Shaping a minibinder to an Acidovorax M15 metallopeptidase

An exposed strand edge poses two chemical problems for a binding partner: its backbone needs hydrogen bonds in precise register, and the nonpolar groups around it need cover from water. Such a site, bordered by a helix and proline-bearing loops, was offered by an M15 family metallopeptidase from an unclassified Acidovorax. All structures and effects here were computed rather than measured, with outcomes resting on a prediction model's score for the interface.

Target sequence: NPAGGPVAAAPAAPACLLTEPAARALQSAQEELRAQGLSLKVLGCDGFPNALPERSDTAPGTAVDLTLVVVRAQRASAAVRGPLAEGEEVDMGTPFGRLGAPAHTDHPALAPDVQHNRRWLRALLQRHGFRNLPQAWWHYTLHRAS

Starting minibinder, 83 residues: MSLKEYEKLLEQAKNLKKSIIEIKEFIKKAKKVDQNYSPVVMKDGIIQGVKKKLSQKRAIEFAEEYLKETEEALKKVEELLKQ

Predicted starting complex, target first:
Amino acid sequence: NPAGGPVAAAPAAPACLLTEPAARALQSAQEELRAQGLSLKVLGCDGFPNALPERSDTAPGTAVDLTLVVVRAQRASAAVRGPLAEGEEVDMGTPFGRLGAPAHTDHPALAPDVQHNRRWLRALLQRHGFRNLPQAWWHYTLHRAS
Amino acid sequence: MSLKEYEKLLEQAKNLKKSIIEIKEFIKKAKKVDQNYSPVVMKDGIIQGVKKKLSQKRAIEFAEEYLKETEEALKKVEELLKQ
């Protein structure tokens, strides 16, 4: 987990190498989120699921793994649901990186708040040009790259 | 060390191995595409800013340094697991 998982101190590269359009789109999404009392948390970048047998044609520097963190709880409650504590992640139902059916963005057996939160994040990121990987609620690729 | 600490180290090793695979794939793809990259700087996953763009060559050098650091971190975790 290069984005600062349990070994955050050891890999000291705290930057994602994104194409300029992907970096701009990510910043634009972050500005919208900040206005709503939320912030992106980057869980990984270049986090291609390329260990899978799929031959990836994804251009380098276009993919990010993302969740949301609460910055201002009262403001954020207009957008996302569940327990909202400042500084903590919004409830997405399953941990980042745990593959399987419950991680599918539209898994049919999600708690209603989790379902709402995953869909809300996806809608926001789609407005900024990102497409979600249906099998992983956290994974987004810039689809409108120039 | 406690069982909980041991399990945490095992999970760290798994994550580092996955990261190594991903960094290697980035480098492989980046060598095929002549483009610039904008480094997005983060602290604990929170975006701090975007730095001056890097050429293809500089981005690959950055990724190769990160790969080396990640491989060294994995080696250290594996040594701790032997204790």

In the starting complex, binder Ser38, Val40 and Met42 paired backbone to backbone with target Leu18, Cys16 and Pro14, and binder Gly45 did likewise with target Val42. Binder Phe26, Tyr37, Pro39 and Phe62 gathered around target Leu17. Each variant made swaps in the baseline, the best binder design up to that point.

The variant p.Ser19Met/p.Glu69Gln altered one position in each of the binder's helices, neither in steady contact with the target. It ranked level with the baseline and was set aside. Met19 found no lasting partner and Gln69 only grazed target Pro11, so little new surface seemed to be buried.

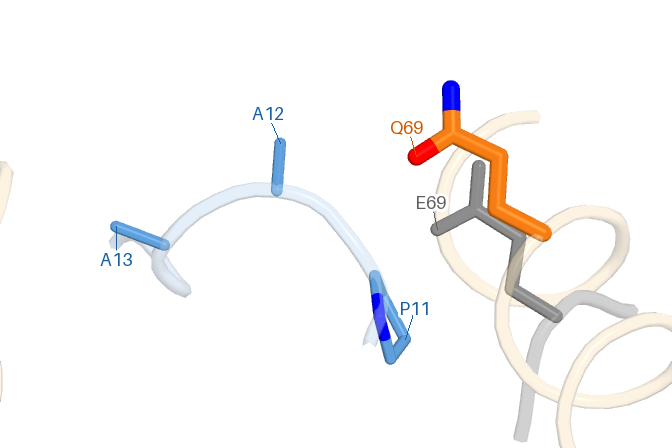
The p.Glu69Gln swap near target Pro11, with the old side chain gray, the new one orange and target residues blue. These views use one predicted model apiece and draw its polar contacts as dashes; the text goes by what most predictions agree on, which may be fewer bonds.

In p.Ala30Val/p.Phe62Arg, the helix 1 alanine had brushed target Pro60 and the helix 2 phenylalanine had rested on target Leu17. Predicted binding was essentially unchanged. Arg62 still lay against the leucine, plausibly through its hydrocarbon stem, and new helix 1 contacts with target Pro49 and Asn50 brought no net benefit.

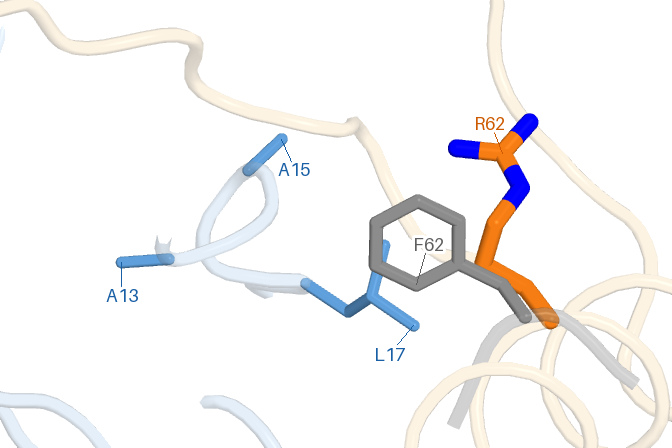
The p.Phe62Arg swap beside target Ala13, Ala15 and Leu17.

With p.Glu22Tyr/p.Val33Leu, the binder gave up a helix 1 glutamate that skimmed target Phe48 and a loop valine lying on target Pro60. The ranking hardly moved. Leu33 kept the proline contact, while Tyr22 leaned on Phe48 and hydrogen-bonded to its backbone. The contacts did not explain why this earned nothing.

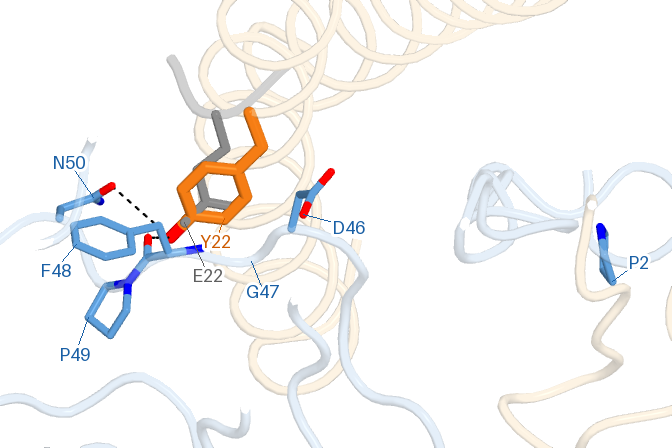
The p.Glu22Tyr swap along the target loop from Asp46 to Asn50.

The swaps p.Lys8Val/p.Ile47Leu replaced a helix 1 lysine without a steady partner and a strand 2 isoleucine seated against target Leu26 and Val42. By the score, the variant matched the baseline. Val8 stayed free, and Leu47 met target Leu26, Gln30 and Leu40, adding backbone hydrogen bonds. Bonds lost elsewhere, to target Thr58 and Pro60, may have offset the gains.

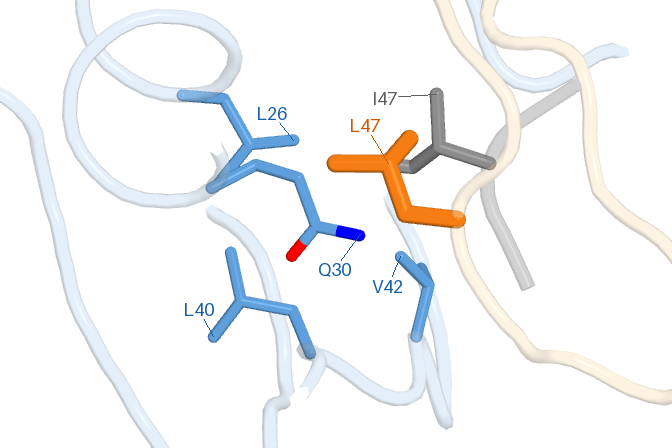
The p.Ile47Leu swap among target Leu26, Gln30, Leu40 and Val42.

Next, p.Glu22Ala/p.Ala63Met changed the glutamate near target Phe48 and a helix 2 alanine that made no stable contact. This variant ranked better and became the baseline. Ala22 settled against target Gly47, and Met63 reached target Leu17 and Gly47. The methionine may have filled out the nonpolar cluster, and removing a carboxylate near target Asp46 may have helped, although the Tyr22 variant had removed it without gain. Neither swap was tested alone.

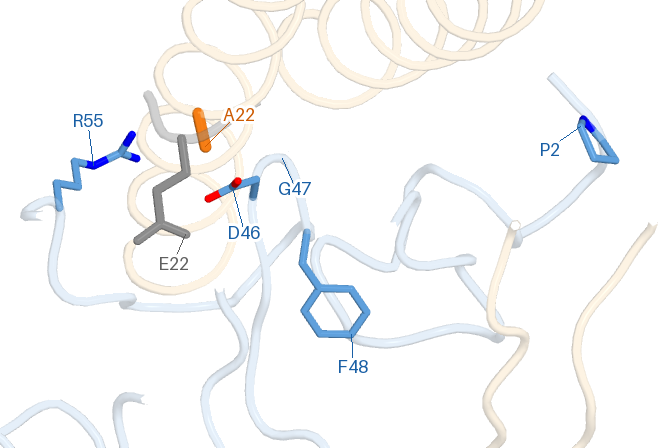
The p.Glu22Ala swap facing target Asp46, Gly47 and Phe48.

In p.Leu16Met/p.Phe62Met, the helix 1 leucine had lightly touched target Val7 and Ala9, and the phenylalanine had covered target Leu17. The design was expected to bind about as well as the baseline. Met16 met target Ala10, and Met62 spanned target Pro14 and Leu17, again suggesting that position 62 did not need a ring.

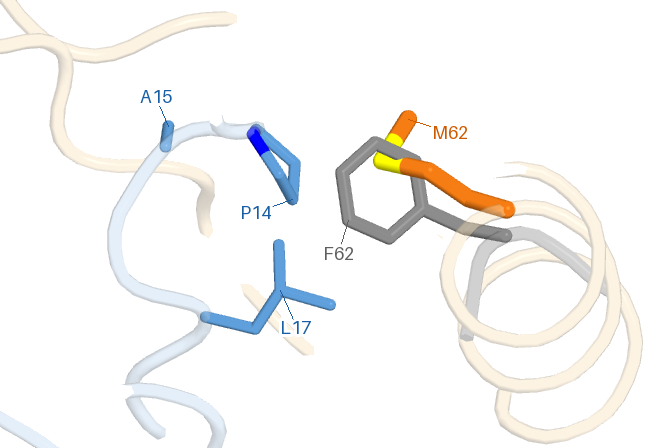
The p.Phe62Met swap beside target Pro14, Ala15 and Leu17.

The variant p.Ala30Asp/p.Gly45Ala altered the alanine bordering target Pro60 and the loop glycine bonded to target Val42. It was predicted to weaken binding and was dropped. Ala45 preserved the backbone bond and touched target Lys41, while Asp30 remained at the proline's fringe. A charge beside a nonpolar ring could have been costly, or the loop may have needed a conformation easiest for glycine.

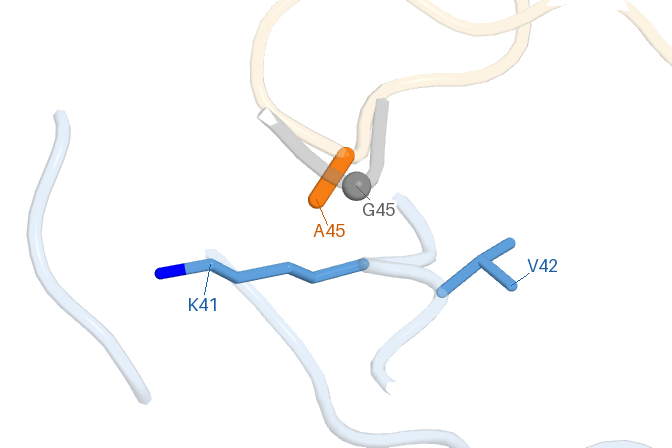
The p.Gly45Ala swap next to target Lys41 and Val42.

With p.Tyr37Glu/p.Glu72Lys, the swaps fell on a loop tyrosine lying across target Leu17 and Leu18 and a helix 2 glutamate with no regular partner. By the model, this design was far less likely to bind. It could not be placed reliably on the target, so no new contacts could be read. Trading aromatic cover for a carboxylate was the likeliest cause, though Lys72 could not be excluded.

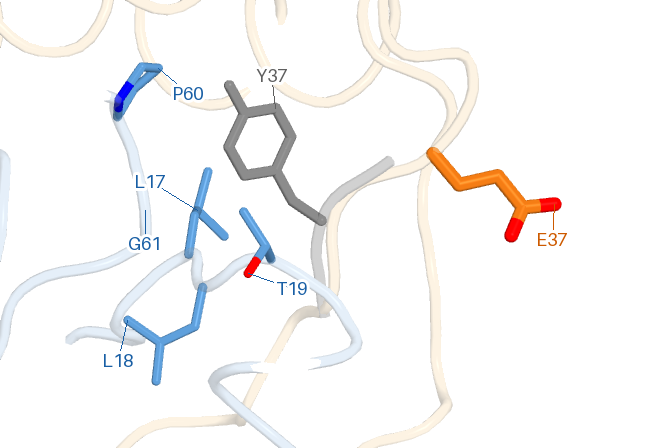
The p.Tyr37Glu swap, overlaid on the earlier design's pose, near target Leu17, Leu18 and Pro60.

The pair p.Asn15Tyr/p.Glu25Gln replaced two helix 1 residues that had no consistent contact with the target. It was superior by the score, and both swaps were carried forward. Tyr15 lay against target Pro49, Gln25 grazed target Glu54, and binder Lys53 gained contact with target Glu20. Aromatic rings pair well with proline, and an amide may have eased repulsion from Glu54, but the contributions could not be separated.

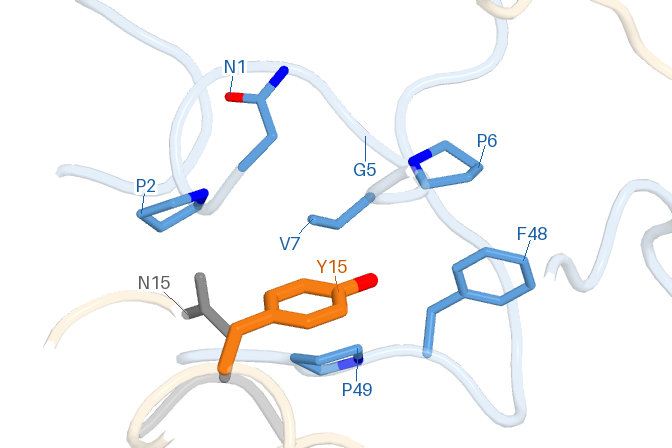
The p.Asn15Tyr swap near target Val7, Phe48 and Pro49.

In p.Ala30Leu/p.Ile47Val, the alanine had edged target Pro60 and the isoleucine had contacted target Leu26 and Val42. No real change in binding was predicted. Leu30 still scarcely reached the proline, while Val47 hydrogen-bonded through its backbone to target Gln30 and Leu40. Binder Tyr37 lost target Leu17, so the interface appeared to exchange some contacts for others.

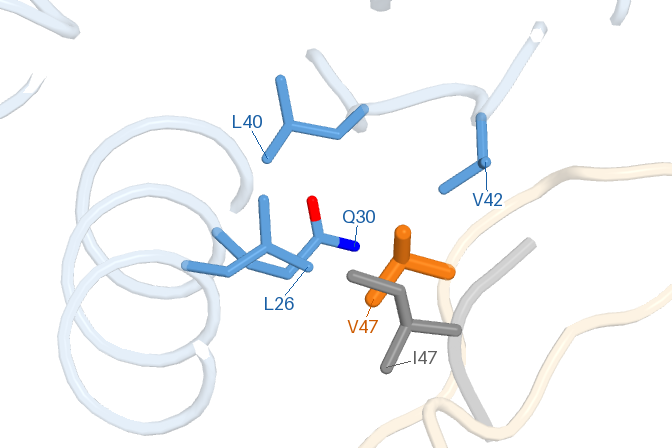
The p.Ile47Val swap among target Leu26, Gln30, Leu40 and Val42.

The variant p.Ile47Val/p.Glu69Lys shortened the same isoleucine and reversed the charge of a residue just touching target Pro11. It ranked alongside the baseline. Val47 repeated its backbone bonds and Lys69 rested on the proline, but binder Gln35 lost its bond to target Pro60 and binder Val40 left target Ala23. Those losses accompanied every swap at position 47, suggesting a small repositioning.

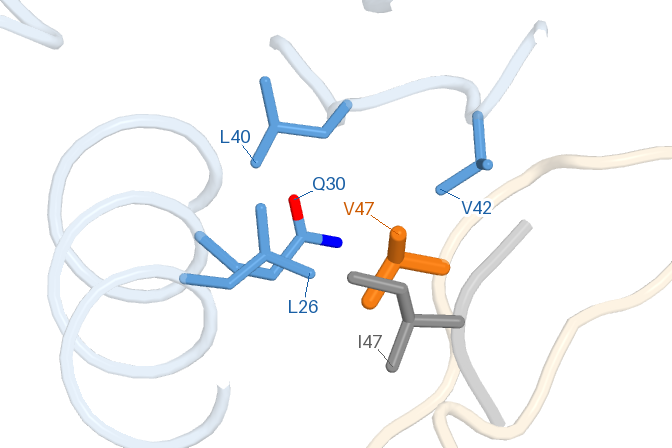
The p.Ile47Val swap with target Leu26, Gln30, Leu40 and Val42 around it.

The swaps p.Tyr15Glu/p.Lys29Trp replaced the ring on target Pro49 and a helix 1 lysine that touched target Pro60 and bonded to the backbone of target Arg55. The result was expected to be a weaker binder and was not kept. Glu15 held no steady contact, and Trp29 lay against target Asp57 and Pro60 without the hydrogen bond. Either loss could have accounted for the decline.

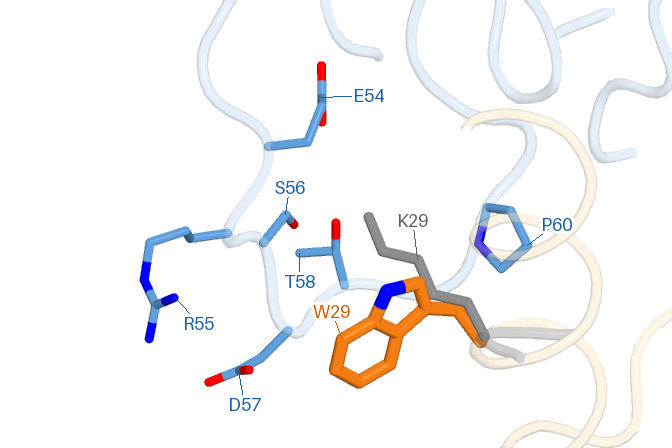
The p.Lys29Trp swap beside target Arg55, Asp57 and Pro60.

In p.Lys18Ala/p.Asn36Asp, the helix 1 lysine had leaned on target Pro49 and the loop asparagine on target Glu20. The model found binding about equally likely. Ala18 still reached the proline, implying that length was dispensable there, while Asp36 made only glancing contact with target Leu18, Thr19 and Glu20.

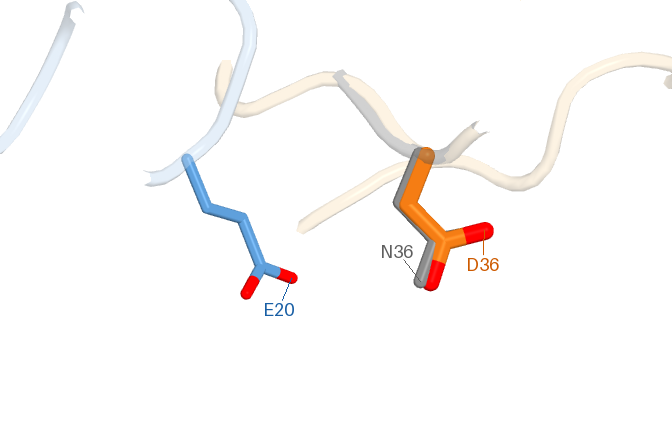
The p.Asn36Asp swap next to target Glu20.

With p.Gly45Arg/p.Ile46Arg, the binder exchanged the glycine paired with target Val42 and a strand 2 isoleucine resting on target Lys41. The variant ranked worse. Arg45 kept the pairing, touched Lys41 and bonded to the backbone of target Leu43, but Arg46 made only faint contacts, and binder Lys53 lost target Glu20. Loop strain or positive charge crowded near Lys41 may have outweighed the new bonds.

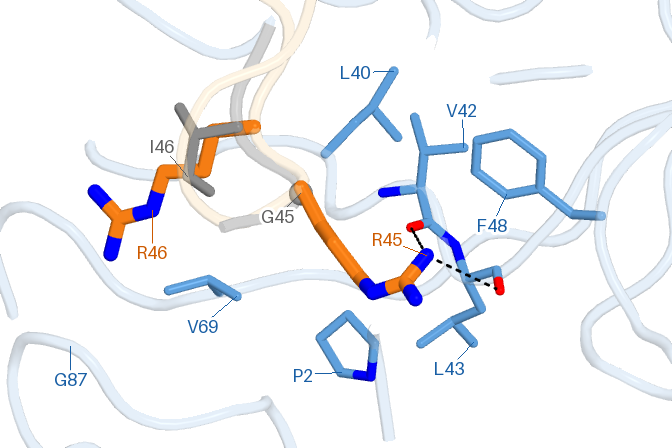
The p.Gly45Arg/p.Ile46Arg swaps near target Leu40, Val42, Leu43 and Val69.

The variant p.Ile46Arg/p.Glu69Met changed that isoleucine on target Lys41 together with the glutamate skirting target Pro11. It was neither superior nor inferior by the score. Arg46 hydrogen-bonded to target Ser39, and Met69 covered the proline. Since Arg46 was tolerated here, the preceding decline probably involved position 45, as the Ala45 result also suggested.

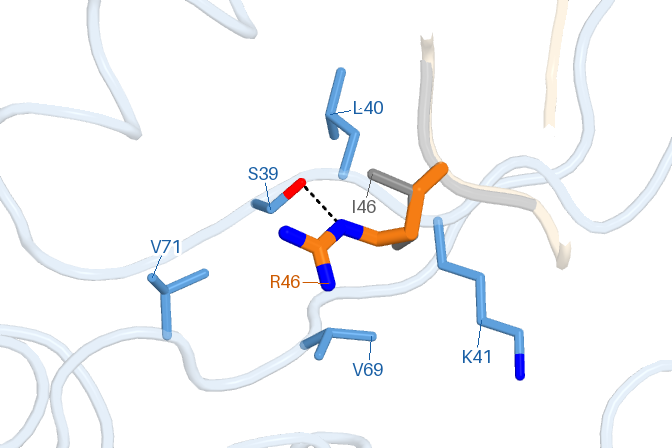
The p.Ile46Arg swap beside target Ser39, Leu40 and Lys41.

In p.Ser19Trp/p.Asp44His, the serine had by now come to lie against target Pro49, and the loop aspartate had brushed target Lys41. The ranking stayed about the same. Trp19 extended over target Phe48 and Pro49, while His44 remained peripheral. The extra aromatic contact brought no benefit, for reasons the structure left unclear.

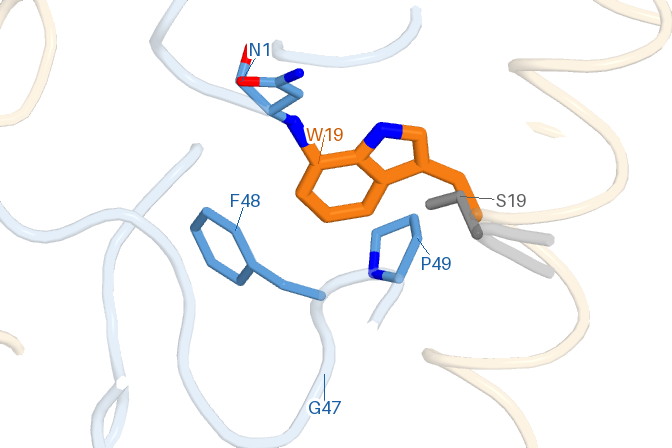
The p.Ser19Trp swap facing target Gly47, Phe48 and Pro49.

The best design overall carried p.Asn15Tyr/p.Glu22Ala/p.Glu25Gln/p.Ala63Met. It ranked better than the start, and its interface was predicted with confidence.

Final sequence: MSLKEYEKLLEQAKYLKKSIIAIKQFIKKAKKVDQNYSPVVMKDGIIQGVKKKLSQKRAIEFMEEYLKETEEALKKVEELLKQ

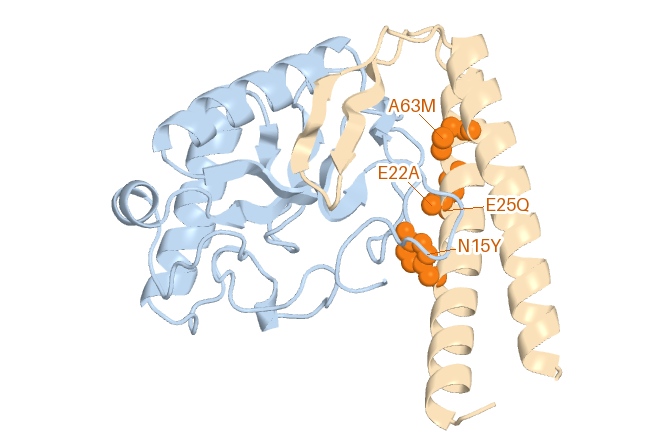
The whole final complex, with the target pale blue, the binder pale orange and side chains that differ from the start as orange spheres.

The predictions favored a binder whose backbone at positions 38, 40, 42 and 45 paired with the target, and whose Phe26, Tyr37, Pro39, Phe62 and Met63 enclosed target Leu17. The gains came in pairs: a small residue at 22 with methionine at 63, and an aromatic at 15, over target Pro49, with a neutral amide at 25. Binder position 47 accepted each branched aliphatic residue tried, position 62 accepted long nonaromatic chains, and changes at 19 and 69 offered no advantage. Although every swap was judged with a partner, the predictions favored keeping binder Tyr37 above all, along with Gly45, Tyr15 and the hydrogen-bonding Lys29, and avoiding carboxylates at 15, 30 and 37, where the target presented proline and leucine.